Designing a minibinder against a CENP-V/GFA domain protein

The starting design is a 69-residue helical minibinder, and its target is a CENP-V/GFA domain-containing protein from leotiomyceta.

Target: MSSYNGACHCGATEWTATLEKDTSSHILCHCNTCKILSGGAYTLNQIIPKDSLKITKGGDALKNYTYKGDSGKPVHCYYCPECTTHVYHHQTALGEDKIVLRTGLLADGRKNFEPAAEIYGKDRLSWEKEVAHTFEVLPPQ

Starting design: GEPSEEELAYVRRDQARIRALLRRFKAGELSSKEAATLQNVILFGVADYPDYFRPLLDEFEAEYARQRQ

The two are predicted to dock like this:
Amino acid sequence: MSSYNGACHCGATEWTATLEKDTSSHILCHCNTCKILSGGAYTLNQIIPKDSLKITKGGDALKNYTYKGDSGKPVHCYYCPECTTHVYHHQTALGEDKIVLRTGLLADGRKNFEPAAEIYGKDRLSWEKEVAHTFEVLPPQ
Amino acid sequence: GEPSEEELAYVRRDQARIRALLRRFKAGELSSKEAATLQNVILFGVADYPDYFRPLLDEFEAEYARQRQ
């Protein structure tokens, strides 16, 4: 197990994630919600136990944006109130003990983790190339 | 909400692909990193389509526990 540090853009929120270095990776999510929330072509993620994440600064001030996920159940997006950086998401369909961590925000994780899978491949933009095993079918036609 | 017919086609293809990986996992053919990736992919499926992927997660977790004995 190794400790990985994250910080929001403005520095008001800081966190650590305890992850197994040899089994950790980026899961690329191409869903349209991820694109809209981030402004990017995909997000970099890993589902981890909630207890593996520790908010070390600014946790009491985190704000929540909630939307209805594809499951029909709430998704809670926790973000820095000053700069809007999303720290983690709680997909409530996973239960209370799992969260979605943005691996692209970990200082040593962003660069050092490799893509291991892509999800929502059906929503991958047509100019993108597959970089890992894709789950969910290829784009239509 | 309930998936559309188009969404179900995608879900069923993913289920088939995950079942193939689960057979390899049960046969001892996946590395530790591949098994961790498979678990994460199934968990993302549970997050959005729990009725369709939770049985696969249960199968993965049972096999994971068995391999640790």

The binder's first helix lies along the target's C-terminal tail, around F135 and E136. Its second helix crosses strand residues I27, I47, V100 and I119 of the target. All structures and mutation effects here come from prediction, and none is measured. Mutations are always in the binder, and each mutant is built on and compared with the running best, initially the starting design.

L43->R replaces a leucine resting on target I47, L94 and K98. It is predicted to diminish binding. Arginine keeps I47 but leaves L94 and brings a positive charge near K98, which probably repels it.

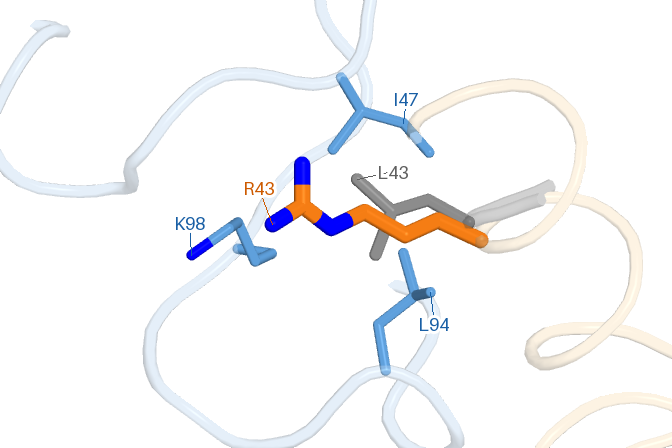
L43->R near target I47, L94 and K98, with the old side chain gray, the new orange and target residues blue. Throughout, dashed lines are the polar contacts of just the one model drawn; the description keeps to bonds found in a majority of the models.

G1->A + A36->G + F44->T + P50->G alters a glycine grazing the target's D70 loop and residues touching target T23, the hydrophobic strands and S71, respectively. Predicted binding drops sharply, and no reliable placement emerges. Losing the large ring at 44 may matter, as may glycine's tendency to loosen helices.

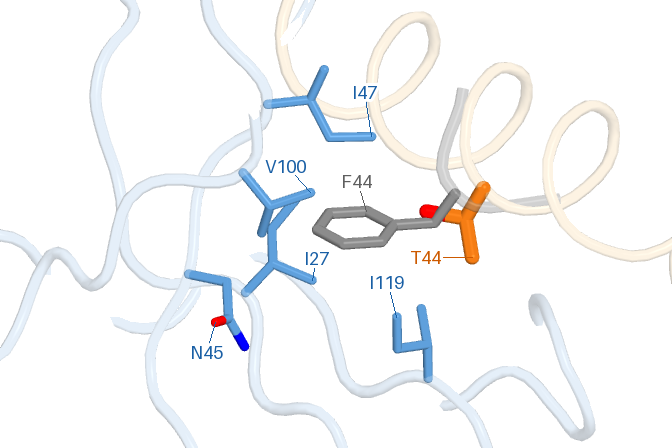
Position 44 in F44->T, with target I27, I47, V100 and I119.

Y10->D removes a ring lying against target K122. Predicted binding is essentially unchanged, so the starting design stays. Aspartate touches target V137 instead, suggesting the ring is dispensable.

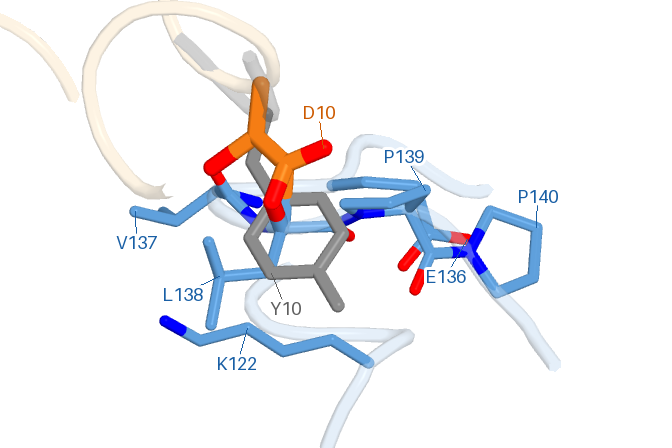
Y10->D beside target K122, E136 and V137.

R17->M + K33->Y + L43->R + P50->K changes an arginine hydrogen-bonded to the target's T134 backbone and residues touching target T23, I47 and S71, respectively. The mutant is predicted to diminish binding greatly, and its position is uncertain. L43->R is unfavorable alone, but the others' share is unknown.

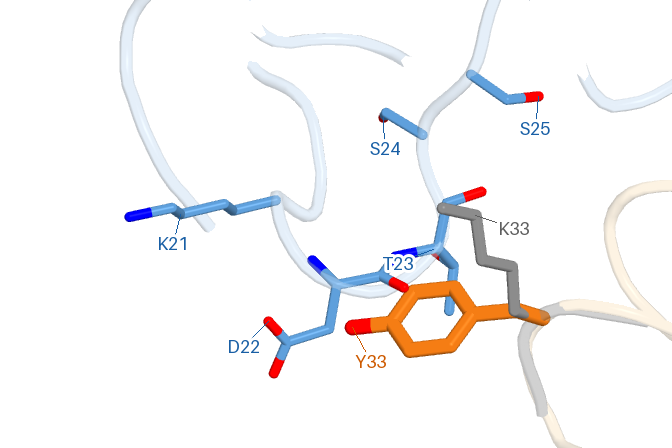
K33->Y, overlaid on the earlier pose, near target D22, T23 and S24.

D14->R + N40->F + V46->Y + A47->F replaces hydrogen-bond partners of the target's E136 and I47 backbones, plus two small residues against target L94. Expected binding falls steeply, with no dependable complex. Crowding and lost hydrogen bonds are both plausible causes.

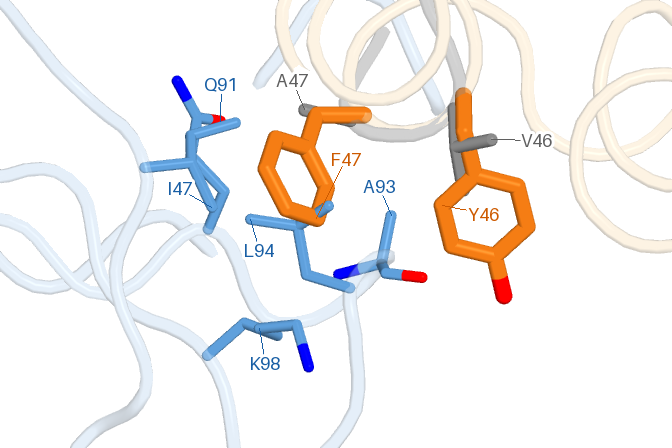
A47->F + V46->Y, overlaid on the earlier pose, near target Q91, A93 and L94.

E7->Q + V11->I + F44->Y + G45->L changes the ring on the target's strands and three residues without steady contacts. This is predicted to boost binding, and it becomes the running best. Y44 covers target I27, I47 and I119, while the other three brush target V137. Binder E6 gains a salt bridge to target K122. A better fit along the tail may explain the gain, though no single mutation can be credited.

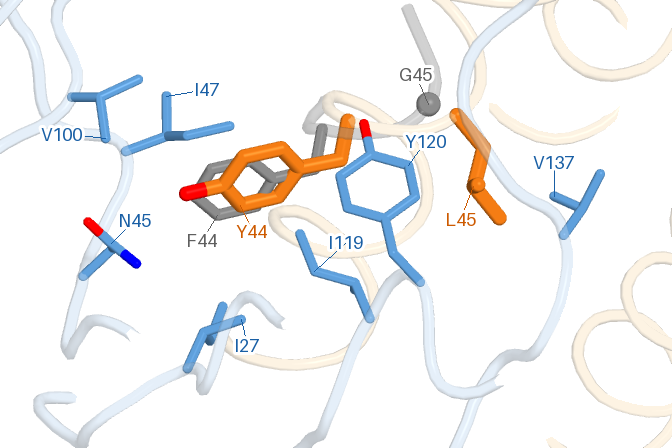
F44->Y + G45->L among target I27, I47, I119 and V137.

Q7->L + I11->Q + N40->W + Y44->M alters two residues skimming the target's tail and two seated on target I27 and I47. A large loss of binding is predicted. Tryptophan spreads to target S25 and Q46, but methionine reaches only I47, and binder E6 loses its salt bridge. The added contacts apparently cannot offset these losses.

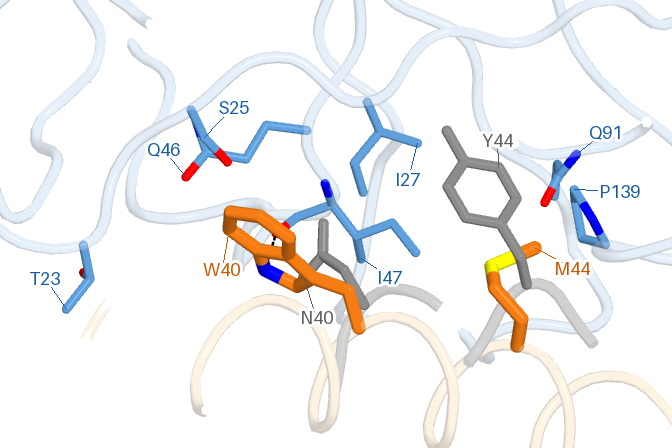
Y44->M + N40->W near target S25, I27, Q46 and I47.

Q7->E + I18->S + A36->F + N40->Y changes residues at the target's tail tip, F135, T23 and I47, respectively. It is predicted to diminish binding severely, leaving no trustworthy pose. Two new rings may crowd the second helix's interface, while serine offers F135 little hydrophobic surface.

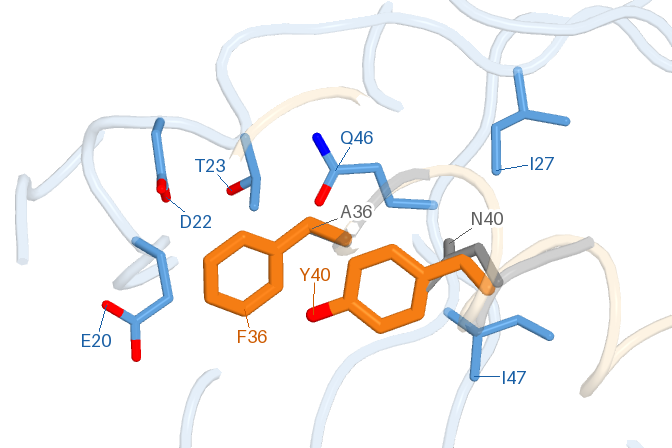
N40->Y + A36->F with target D22, T23, I27 and I47.

I11->R + D14->S + N40->L + Y44->H replaces two residues along the target's tail and the pair on target I27 and I47. Predicted binding is much weaker, and the binder shifts. Arginine gains a hydrogen bond to the target's P139 backbone, but position 14 loses its bond to target V137 and position 40 its bond to I47. Histidine keeps tyrosine's neighbors, though its smaller, more polar ring may suit them less.

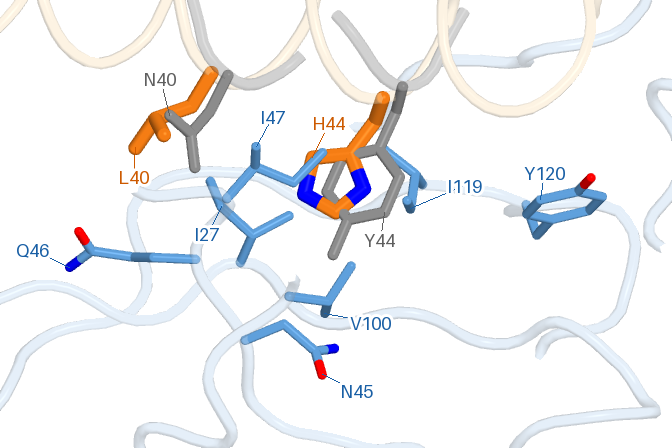
Y44->H + N40->L near target I27, Q46, I47 and I119.

I18->V + L21->R + K33->A + L43->F changes two residues by target F135, one on target D22 and T23, and one on target I47 and K98. The predicted effect is a heavy loss. Arginine hydrogen-bonds to target H133, but alanine leaves T23 and phenylalanine leaves I47, perhaps because the rigid ring fits poorly there.

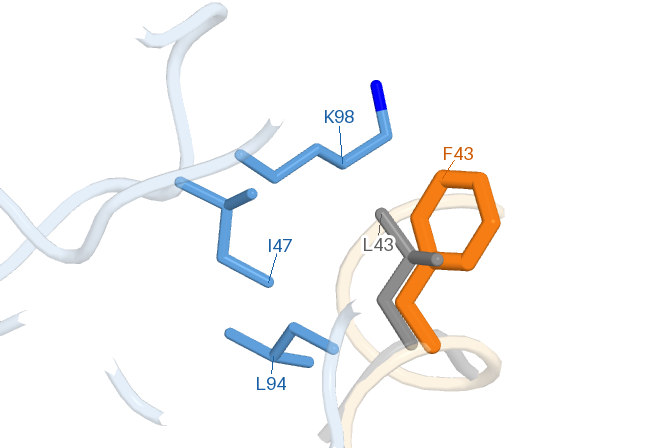
L43->F beside target I47, L94 and K98.

R13->H + R17->Q + T37->M + D48->M alters a salt bridge to target E136, contacts with target F135 and A116, and a hydrogen bond to target Y120. This combination is predicted to diminish binding. Both methionines find packing, but the salt bridge and the Y120 bond vanish, as does binder E6's bridge. The polar losses probably dominate.

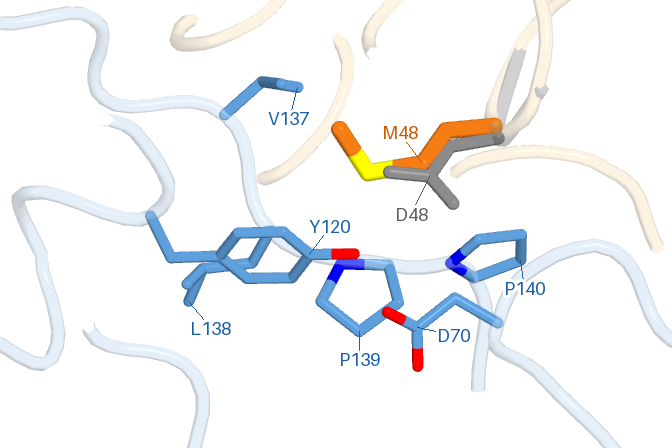
D48->M near target Y120, V137 and P139.

E6->A removes the glutamate paired with target K122. Computed binding falls sharply. Alanine makes no steady contact, and contacts rearrange on both helices, suggesting that this charge pair helps position the whole binder.

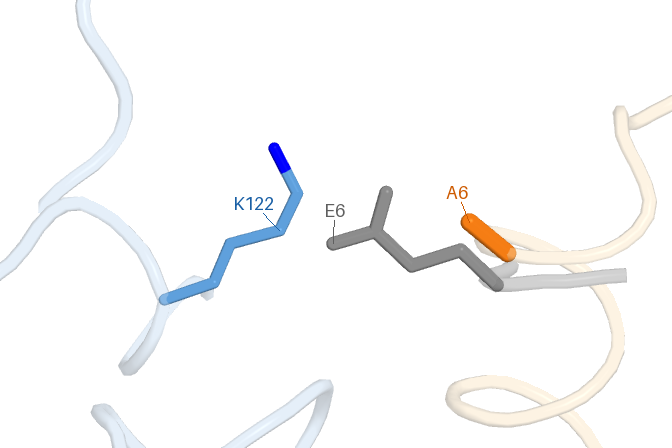
E6->A opposite target K122.

I18->L + N40->H + L43->W + A47->R replaces one residue on target F135, two on target I47 and one on target L94. It is predicted to diminish binding drastically, and no convincing arrangement results. Three enlarged side chains on one helix face may prevent close approach.

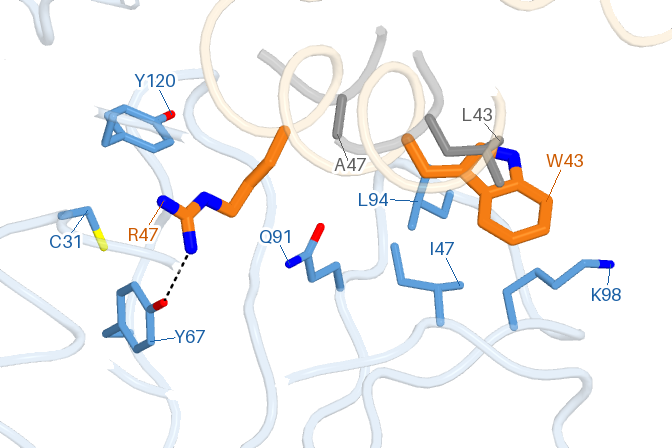
A47->R + L43->W with target I47, Q91, L94 and K98.

Y44->E replaces the ring covering target I27, I47 and I119. Binding is expected to weaken greatly. Glutamate still reaches I47 and I119 but loses I27, and placing a charge against hydrophobic side chains is probably costly.

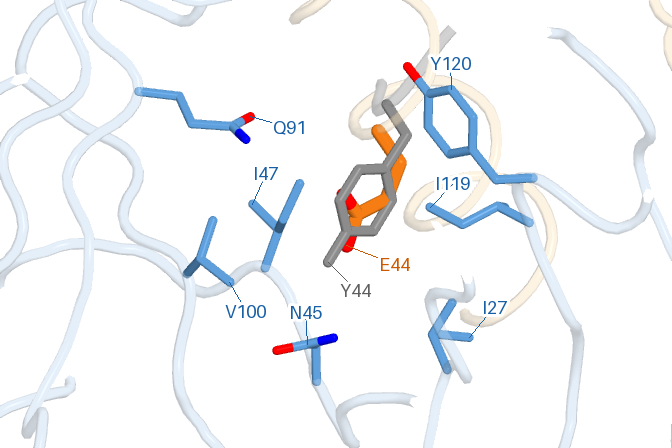
Y44->E among target I27, I47 and I119.

I11->Q + R13->K + L21->F + L43->A changes residues at target V137, E136, F135 and I47, respectively. Predicted binding declines steeply. Lysine preserves the E136 salt bridge and glutamine bonds to the target's P139 backbone, but alanine only grazes I47, and binder E6 loses its partner. Either loss could contribute.

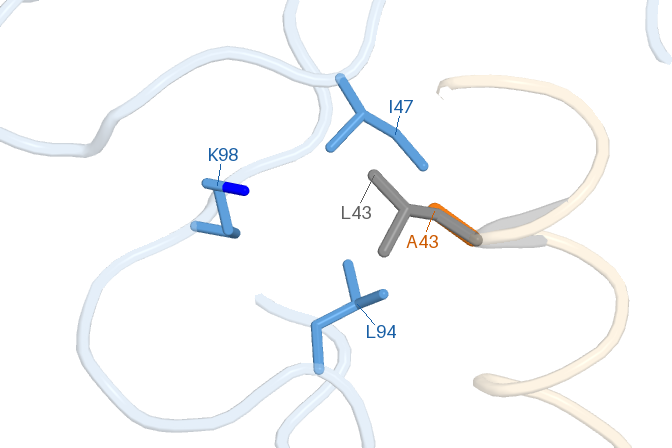
L43->A near target I47, L94 and K98.

Y10->D is tried on the current running best, where tyrosine touches target K122, E136 and V137. Here it is predicted to boost binding, and it is carried forward. Aspartate forms a salt bridge with K122, which it does not do in the starting design. The surrounding mutations probably position it to reach the lysine.

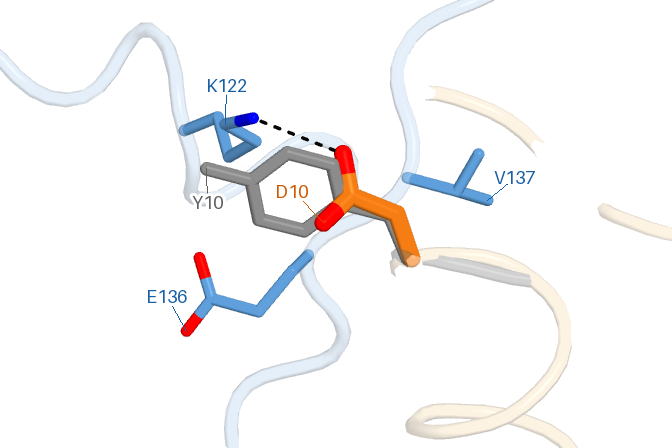
Y10->D with target K122, E136 and V137.

Q7->E + D10->E + D14->G + D48->E alters a residue skimming the target's tail and aspartates bonded to target K122, the tail backbone and Y120. It is predicted to diminish binding substantially. Both K122 salt bridges disappear, glycine makes no steady contact, and E48 keeps the Y120 bond but approaches the like-charged target D70. Side-chain length seems to matter as well as charge.

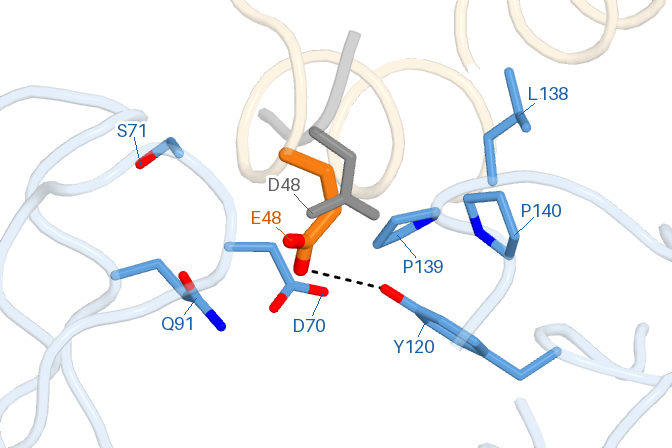
D48->E near target D70, Y120 and P140.

N40->T + Y44->F + D58->A + F60->Y changes the pair on target I27 and I47 and two third-helix residues without steady contacts. The mutant is predicted to boost binding and becomes the running best. Threonine packs on I27 and I47 without asparagine's backbone bond, phenylalanine reaches target V100, and binder R17 gains a salt bridge to target E136. Better hydrophobic fit is plausible, though the mutations' effects cannot be separated.

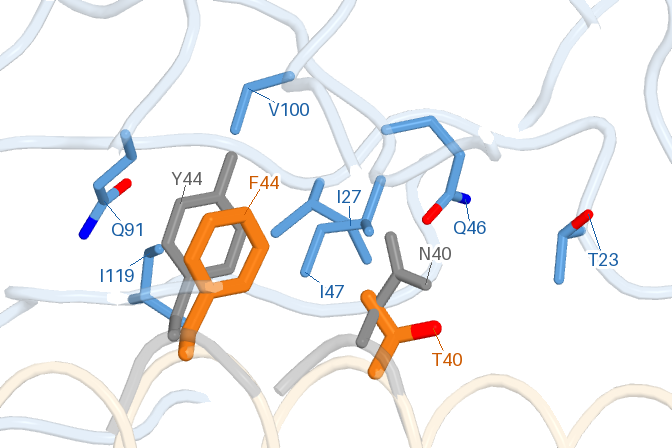
Y44->F + N40->T among target I27, I47, V100 and I119.

This mutant is the best overall, with a confidently modelled interface and far stronger predicted binding than the start. It carries E7->Q + Y10->D + V11->I + N40->T + G45->L + D58->A + F60->Y, with position 44 back at phenylalanine.

Final design: GEPSEEQLADIRRDQARIRALLRRFKAGELSSKEAATLQTVILFLVADYPDYFRPLLAEYEAEYARQRQ

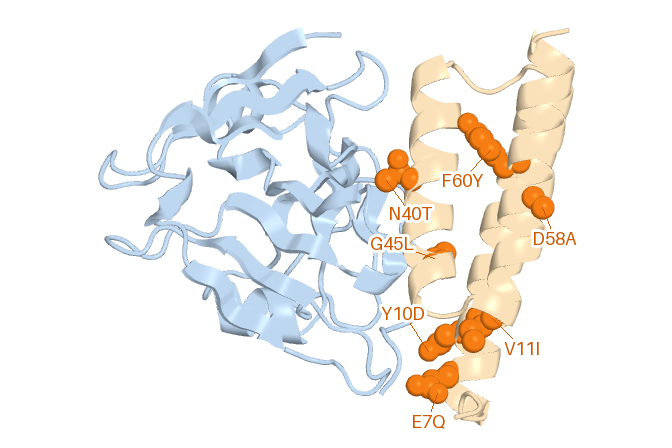
The final complex, with the target pale blue, the binder pale orange and side chains differing from the start as orange spheres.

Against the target's hydrophobic strands, the predictions favor phenylalanine or tyrosine at binder position 44, leucine at 43, and compact threonine or asparagine at 40. At target K122 they favor acidic side chains, binder E6 and D10. The single mutants support the choices at 6, 10, 43 and 44 most directly. The best design also holds the target's tail through binder D14's hydrogen bonds to its backbone, R17's salt bridge to target E136, and the packing of binder I18 and V41 on target F135, while binder D48 bonds to target Y120.

The predictions disfavor glutamate at 44, arginine at 43 and removing the acid at 6. With less certainty, since the evidence comes from combined mutations, they also disfavor bulky residues at 36, 40 and 47 and replacing the aspartates at 14 and 48.